# Designing a nanobody against a Mannheimia haemolytica toxin

The target is a type II toxin-antitoxin system RelE/ParE family toxin from Mannheimia haemolytica.

Target sequence: MSQFGVQQTESYFADLKHILNLLADFPTMGTSAEHIRGGLRMHTHQSHTIYYRIKADHIFIVRILHNQMNHKRYI

Starting nanobody, numbered sequentially along the chain: QVQLQESGGGLVQAGDSLRLSCAASGRTFSINAMGWFRQAPGKEREFVAASYRGNYDPDSVKGRFTISRNNAKNTVYLQMNSLKPEDTAVYYCVAGVRNSYGYYLSGRRYRYWGQGTQVTVSS

The two are predicted to dock like this:
Amino acid sequence: MSQFGVQQTESYFADLKHILNLLADFPTMGTSAEHIRGGLRMHTHQSHTIYYRIKADHIFIVRILHNQMNHKRYI
Amino acid sequence: QVQLQESGGGLVQAGDSLRLSCAASGRTFSINAMGWFRQAPGKEREFVAASYRGNYDPDSVKGRFTISRNNAKNTVYLQMNSLKPEDTAVYYCVAGVRNSYGYYLSGRRYRYWGQGTQVTVSS
């Protein structure tokens, strides 16, 4: 429990922010999520999965869901 | 505006190691991320590894490939260990460049690619 303090939580979200920037720079870094919805892509970072779509000049973040959730229910 | 030159590819045997290098030149101060993709014959280009401003993401082949950067030389490295025949591909260096004016995900993004270096792993 003490391992999940504020500093560790802030480092985790800072890492997530870096991953979002990487996905924006390299949109094909993630994998297909066609099994959930057509044209959807996903990338899992630690305990979360980022669902997004590739657009002409950006990515569109659809959802960021904790891996323990029922992802099909919330997409 | 950014030029990338890969080196270190070649023909090796299964189980061998190789280190790829990619040196960036030009307007390197605007590089936000550097990484590697690979493309085997008849397949789509696939992501191997990337580093955002010195951080790395070992999202590549688990435990066998490691990315690192030397920011002073504007060079990124891909250390490939325990190579297998399925690692045979052209390996491309890529740089993500972003207008530094945008604080977050906004701003125009550009990708610059190297010409690629062939890695061939025989059994």

Every structure and binding effect described here is computed, and none has been measured.

## 1. L105F

Swapping leucine for phenylalanine in the nanobody's CDR3 leaves the modelled interface about as good as before. L105 has no consistent contact with the target, while the larger F105 reaches the target's L20. The pairing is a natural hydrophobic one, but it brings no clear benefit, so the starting design remains the running best.

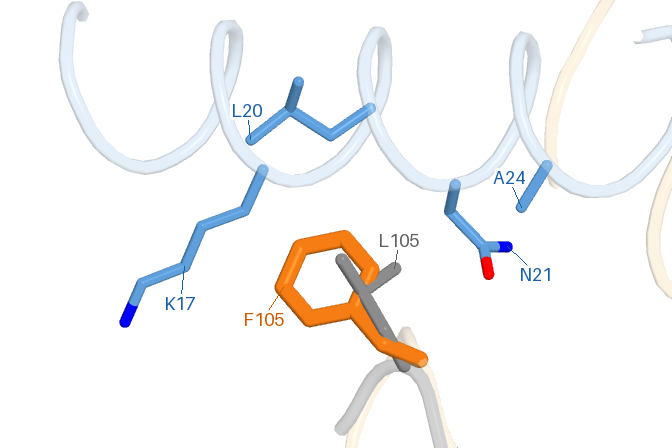
L105F near target residues K17, L20, N21 and A24, with the old side chain in gray, the new one in orange and the target's residues in blue. Each close-up shows one of several predicted models, with close polar atoms joined by dashes; the text counts only contacts that most of the models share.

## 2. R109E

This charge reversal in CDR3 is disfavored by the calculation. R109 forms a salt bridge with the target's D25, hydrogen bonds to its N21 and lies against A24 and D25. With glutamate there, the nanobody cannot be placed reliably. A likely reason is that the mutation removes an attractive charge pair and puts one acid beside another.

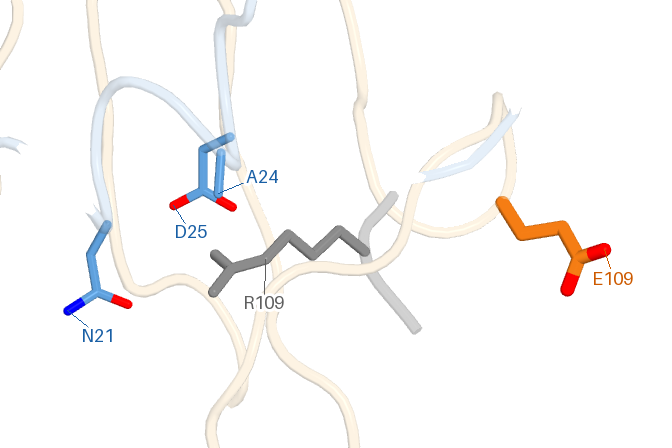
R109E with target N21, A24 and D25, the variant overlaid on the earlier design's pose.

## 3. G35M and Y52N

With G35M in CDR1 and Y52N in CDR2, the modelled interface deteriorates. Y52 rests on the target's helical residues H18, N21 and L22, and G35 just grazes its F26. The variant has no dependable binding geometry. Asparagine may cover too little of the helix, or methionine may crowd the space beside F26; the two effects cannot be separated here.

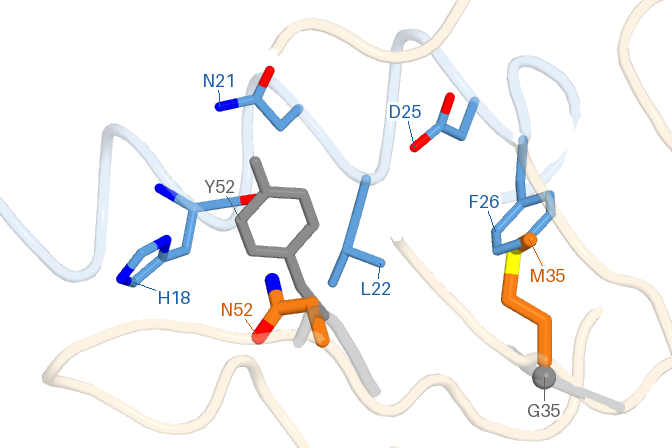
Y52N and G35M with target H18, N21, L22, D25 and F26, the variant superimposed on the earlier pose.

## 4. R98M

The calculation disfavors methionine at this CDR3 position. R98 only brushes the target's N21, yet replacing it leaves the pose uncertain. Methionine keeps a long side chain but gives up the charge and the hydrogen bond donors. Those could matter, although so faint a contact does not explain the result.

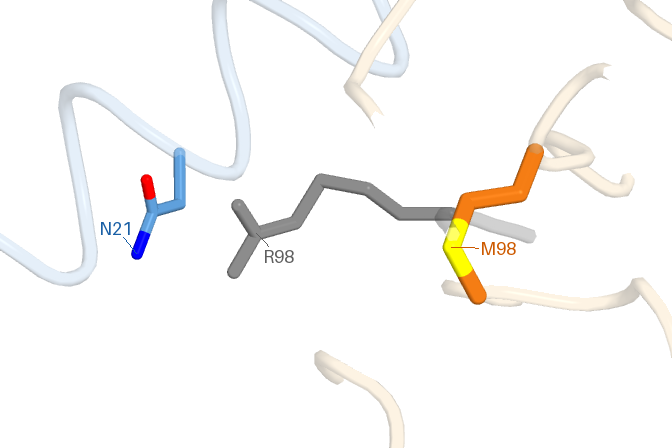
R98M beside the target's N21.

## 5. N32K, Y52R and G96H

One mutation in each CDR, N32K, Y52R and G96H, makes a variant that is disfavored. In the running best, Y52 covers the target's H18, N21 and L22, N32 sits at the edge of D25, and G96 lightly touches D25 and F26. No trustworthy pose emerges after the change. Positive charge near an aspartate sounds helpful, but these longer side chains may compete for room, and none can be blamed individually.

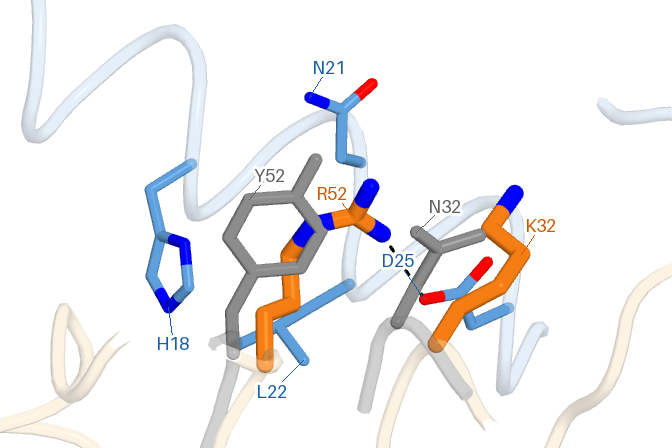
Y52R and N32K with target H18, N21, L22 and D25.

## 6. N55S

Serine at this CDR2 position makes little difference to the calculation. N55 has a marginal contact with the target's H18, which the shorter serine does not maintain. Elsewhere, the nanobody's Y56 comes to rest on target I19, and its R98 hydrogen bonds to N21. These adjustments add up to no clear gain, and the mutation is not kept.

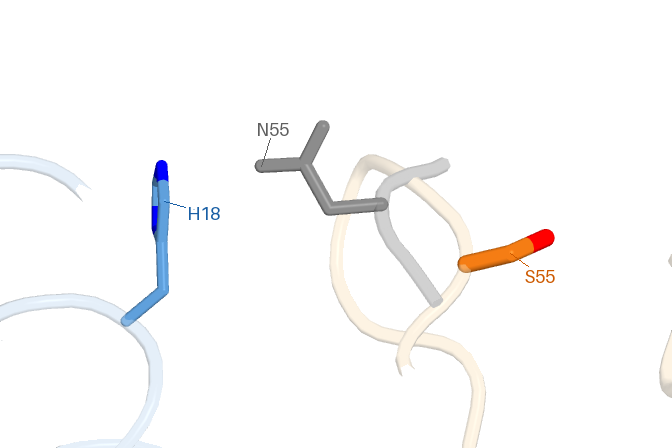
N55S next to the target's H18.

## 7. S51I, Y52F and R109M

The modelled interface deteriorates when S51I and Y52F in CDR2 are combined with R109M in CDR3. S51 only skims the target's L22, Y52 lies on the helix, and R109 holds N21 and D25 through polar contacts. All three replacements are more hydrophobic, and the resulting pose is unreliable. Losing the salt bridge to D25 is a plausible cause that fits R109E too, though the CDR2 mutations may contribute.

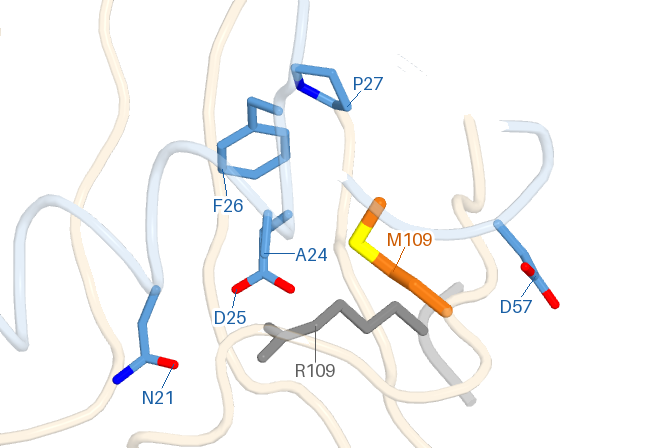
R109M with target N21, A24, D25, F26, P27 and D57.

## 8. D59N

Turning this CDR2 aspartate into its neutral amide is neither favored nor disfavored. D59 hydrogen bonds to H43 on a target strand, whereas N59 makes no lasting contact. Meanwhile, the nanobody's R98 picks up a hydrogen bond to target N21. The bond to H43 seems either dispensable or easily offset, and the running best is unchanged.

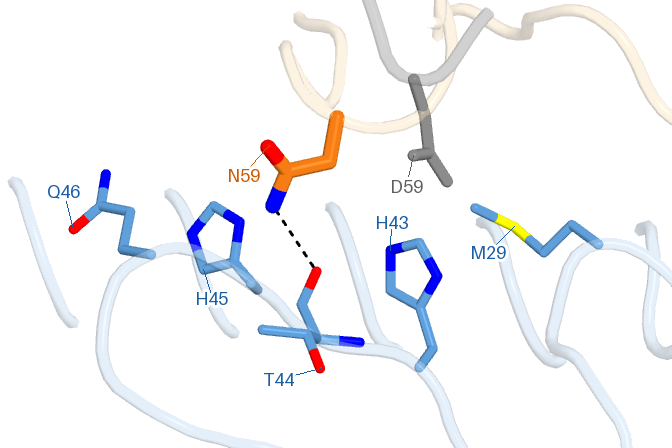
D59N with target M29, H43, T44, H45 and Q46.

## 9. D57N and R111L

Pairing D57N in CDR2 with R111L in CDR3 is disfavored by the calculation. The nanobody's D57 is only loosely in touch with target I19 and L22. R111 does more, hydrogen bonding to the backbone of target D25 and leaning on F26. The variant's placement is uncertain. A leucine side chain cannot donate a hydrogen bond, which may account for the decline, but D57N has not been tested alone.

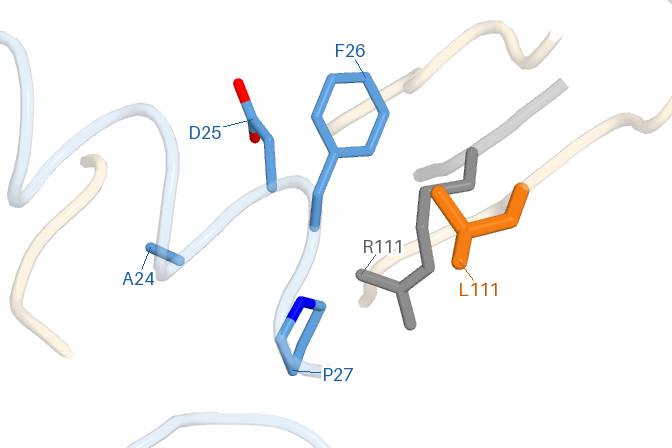
R111L with target A24, D25, F26 and P27.

## 10. Y52R, G54F and G96H

With Y52R and G54F in CDR2 and G96H in CDR3, the modelled interface improves, and this variant becomes the running best. R52 keeps the tyrosine's contacts with target H18, N21 and L22 and adds a salt bridge to D25. Arginine suits such a spot, since its long stem can lie along a helix while its tip meets an acid. F54 reaches H18 where glycine had no stable contact, and H96 sits against D25 and F26, which G96 only grazed.

The pose also shifts. The nanobody's framework F37 meets target M29, and its S106 forms a backbone-to-backbone hydrogen bond with target D57. R109 gives up its hydrogen bond to N21 and its packing against A24 and D25.

Variant 5 also contained Y52R and G96H, but with N32K in place of G54F. The lysine may have hurt there, the phenylalanine may help here, or both. The credit belongs to the combination.

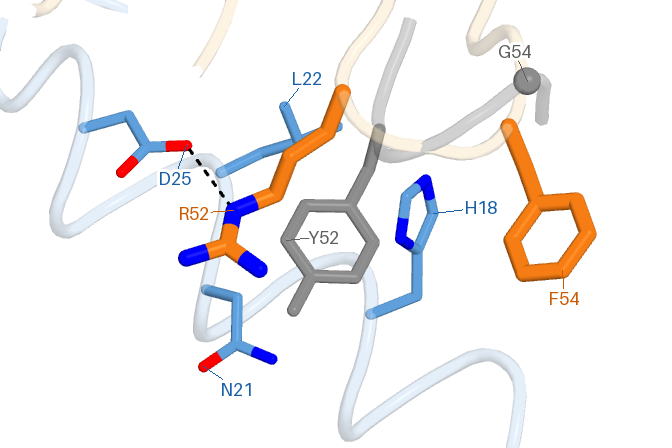
Y52R and G54F with target H18, N21, L22 and D25.

## 11. N32L, R52E and F54L

The calculation strongly disfavors N32L in CDR1 together with R52E and F54L in CDR2. In the new running best, N32 hydrogen bonds to the target's D25, R52 forms a salt bridge with it, and F54 rests on H18. The variant yields no credible pose. Removing two polar partners of D25 and bringing in a like charge probably costs a great deal, and losing the aromatic ring may add to it.

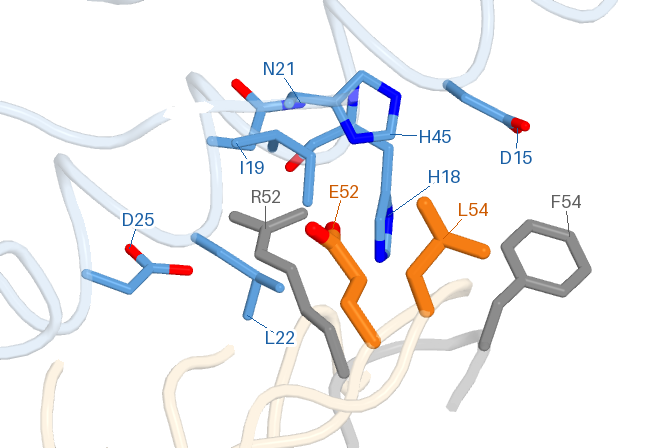
R52E and F54L with target D15, H18, I19, N21, L22, D25 and H45.

## 12. F54L, H96T and S106N

Combining F54L in CDR2 with H96T and S106N in CDR3 makes the modelled interface deteriorate. F54 and H96 present rings to target H18 and to D25 and F26, respectively. S106 nestles against target A24 and H58 while its backbone bonds to target D57. The variant cannot be positioned with confidence. Smaller side chains may leave gaps where the rings were, and asparagine may fit the serine's space poorly.

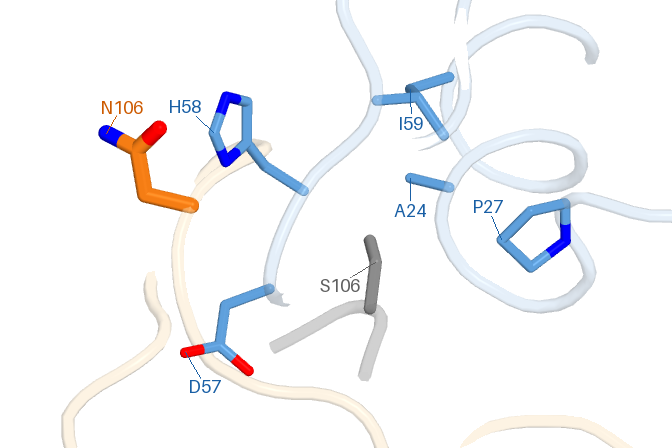
S106N with target A24, P27, D57, H58 and I59, the variant overlaid on the earlier pose.

## 13. Y104D and S106F

After these two CDR3 mutations, the modelled interface deteriorates sharply. Y104 sits at the fringe of the target's D25, and S106 lies close against the target's A24, D57 and H58. No reliable pose is found. Aspartate could repel D25, and phenylalanine could be too bulky for so close an approach. Both replacements for S106 enlarge it and appear in disfavored variants, although neither was made alone.

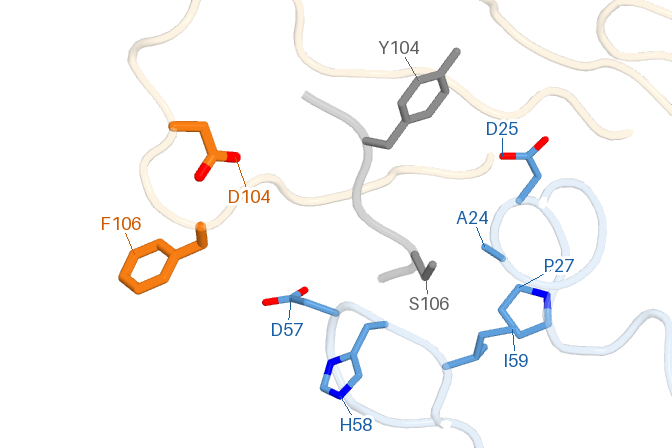
S106F and Y104D with target A24, D25, P27, D57, H58 and I59, the variant superimposed on the earlier pose.

## 14. A95T

Threonine at the base of CDR3 is disfavored. Like the alanine, it makes only glancing contact with the target's F26, so the differences lie elsewhere. The nanobody's R111 gains a hydrogen bond to the backbone of target A24 but comes off F26, and S106 loses its backbone bond to target D57. The branched side chain may nudge the whole loop out of position.

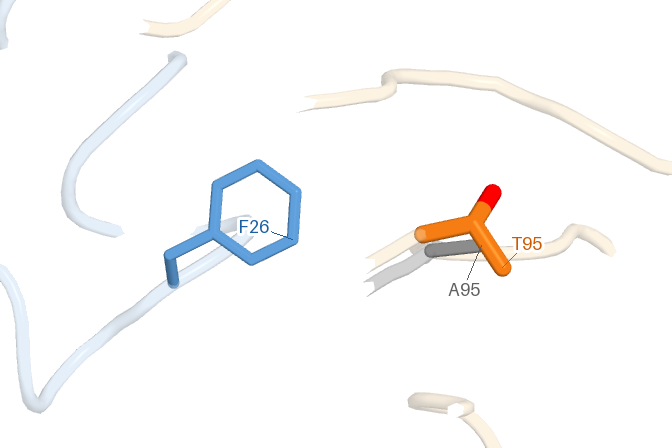
A95T near the target's F26.

## 15. Y110E

The modelled interface deteriorates with glutamate at this CDR3 position. Y110 makes slight contact with the target's D57, and the variant has no well-defined pose. Repulsion between the two acids is one reasonable explanation. Another is that the tyrosine ring helps support the loop.

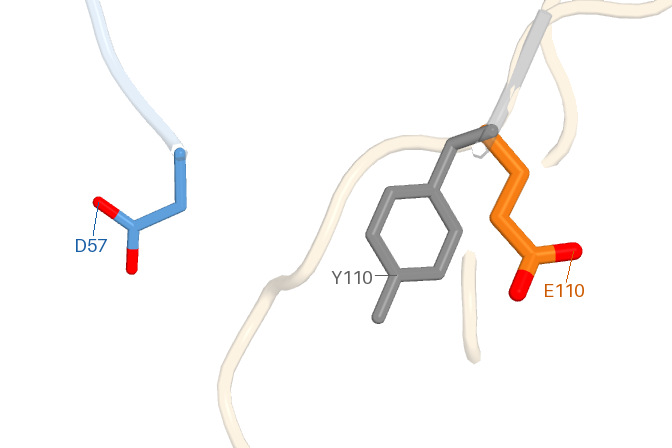
Y110E beside the target's D57.

## 16. R53G and D57S

These two CDR2 mutations are favored by the calculation and are carried into the running best. Neither position holds a contact with the target, before or after. The one gain is next door, where the nanobody's F54 now also lies on target L22. Smaller side chains and glycine's flexibility might let the loop settle against the helix, but the contacts do not show which mutation matters.

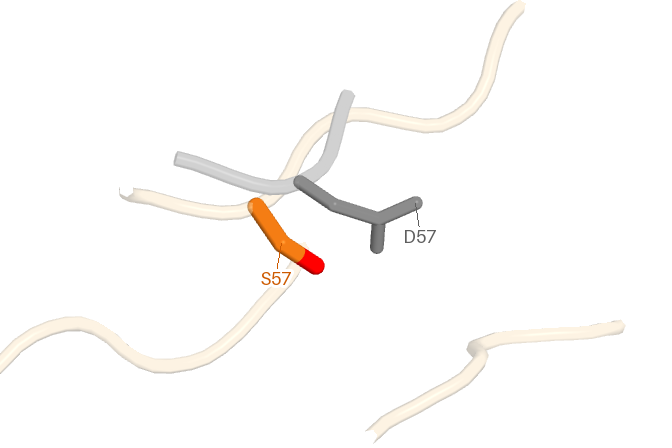
D57S in the nanobody, with no target residue close enough to be drawn.

## 17. R111N

Shortening this CDR3 residue to asparagine improves the modelled interface, and the mutation is kept. N111 retains the arginine's hydrogen bond to the backbone of target D25 and its contact with F26, giving up only P27. In addition, the nanobody's A33 now meets D25, and its Y104 lies on A24 and hydrogen bonds to the D25 backbone.

A compact donor may let these neighbors draw closer. That reading also fits the disfavored variant containing R111L, since asparagine can supply the hydrogen bond that leucine cannot.

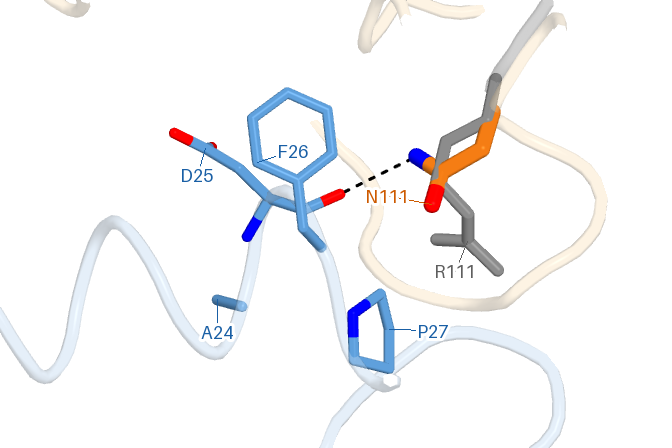
R111N with target A24, D25, F26 and P27.

## What this target wants from a binder

The best design overall carries Y52R, R53G, G54F, D57S, G96H and R111N. The calculation favors it over the start by a large margin, though confidence in its predicted interface is only moderate.

Final nanobody: QVQLQESGGGLVQAGDSLRLSCAASGRTFSINAMGWFRQAPGKEREFVAASRGFNYSPDSVKGRFTISRNNAKNTVYLQMNSLKPEDTAVYYCVAHVRNSYGYYLSGRRYNYWGQGTQVTVSS

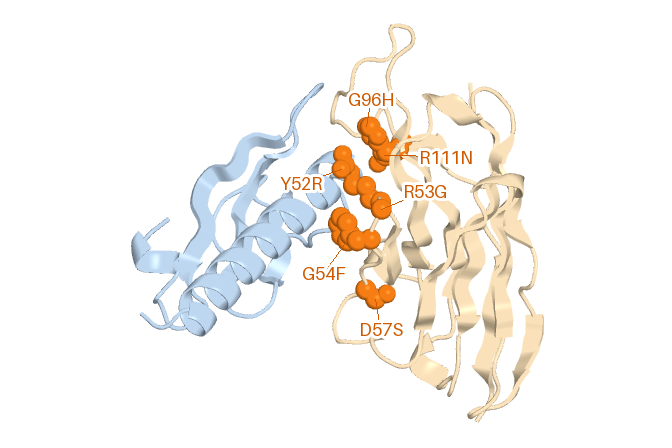
The final complex, with the target in pale blue, the nanobody in pale orange and the side chains that differ from the start as orange spheres.

The predictions center on the target's D25 and F26. For D25, they favor a positive partner and several hydrogen bond donors: the nanobody's R52 makes the salt bridge, N32 and Y104 provide hydrogen bonds, and Y104 and the compact N111 engage the backbone. F26 is surrounded by the mostly nonpolar surfaces of the nanobody's A33, F37, A50, V94 and H96, along with N111.

Along the target's helix, the favored design uses aromatic rings, with F54 on H18 and L22, and Y56 on I19 and L22. Y56 also hydrogen bonds to target H43 and H45, while the framework's F37 and F47 cover target M29. At the target's D57 and H58, the small S106 pairs backbone to backbone, and R109 and Y110 offer D57 a salt bridge and a hydrogen bond.

The predictions argue against placing acids near the target's D25 or D57, and against replacing the polar partners of D25 with hydrophobic residues. They also caution against extra bulk at nanobody positions 95 and 106. Much of this evidence comes from combined mutations, so it supports the overall pattern more firmly than any single substitution.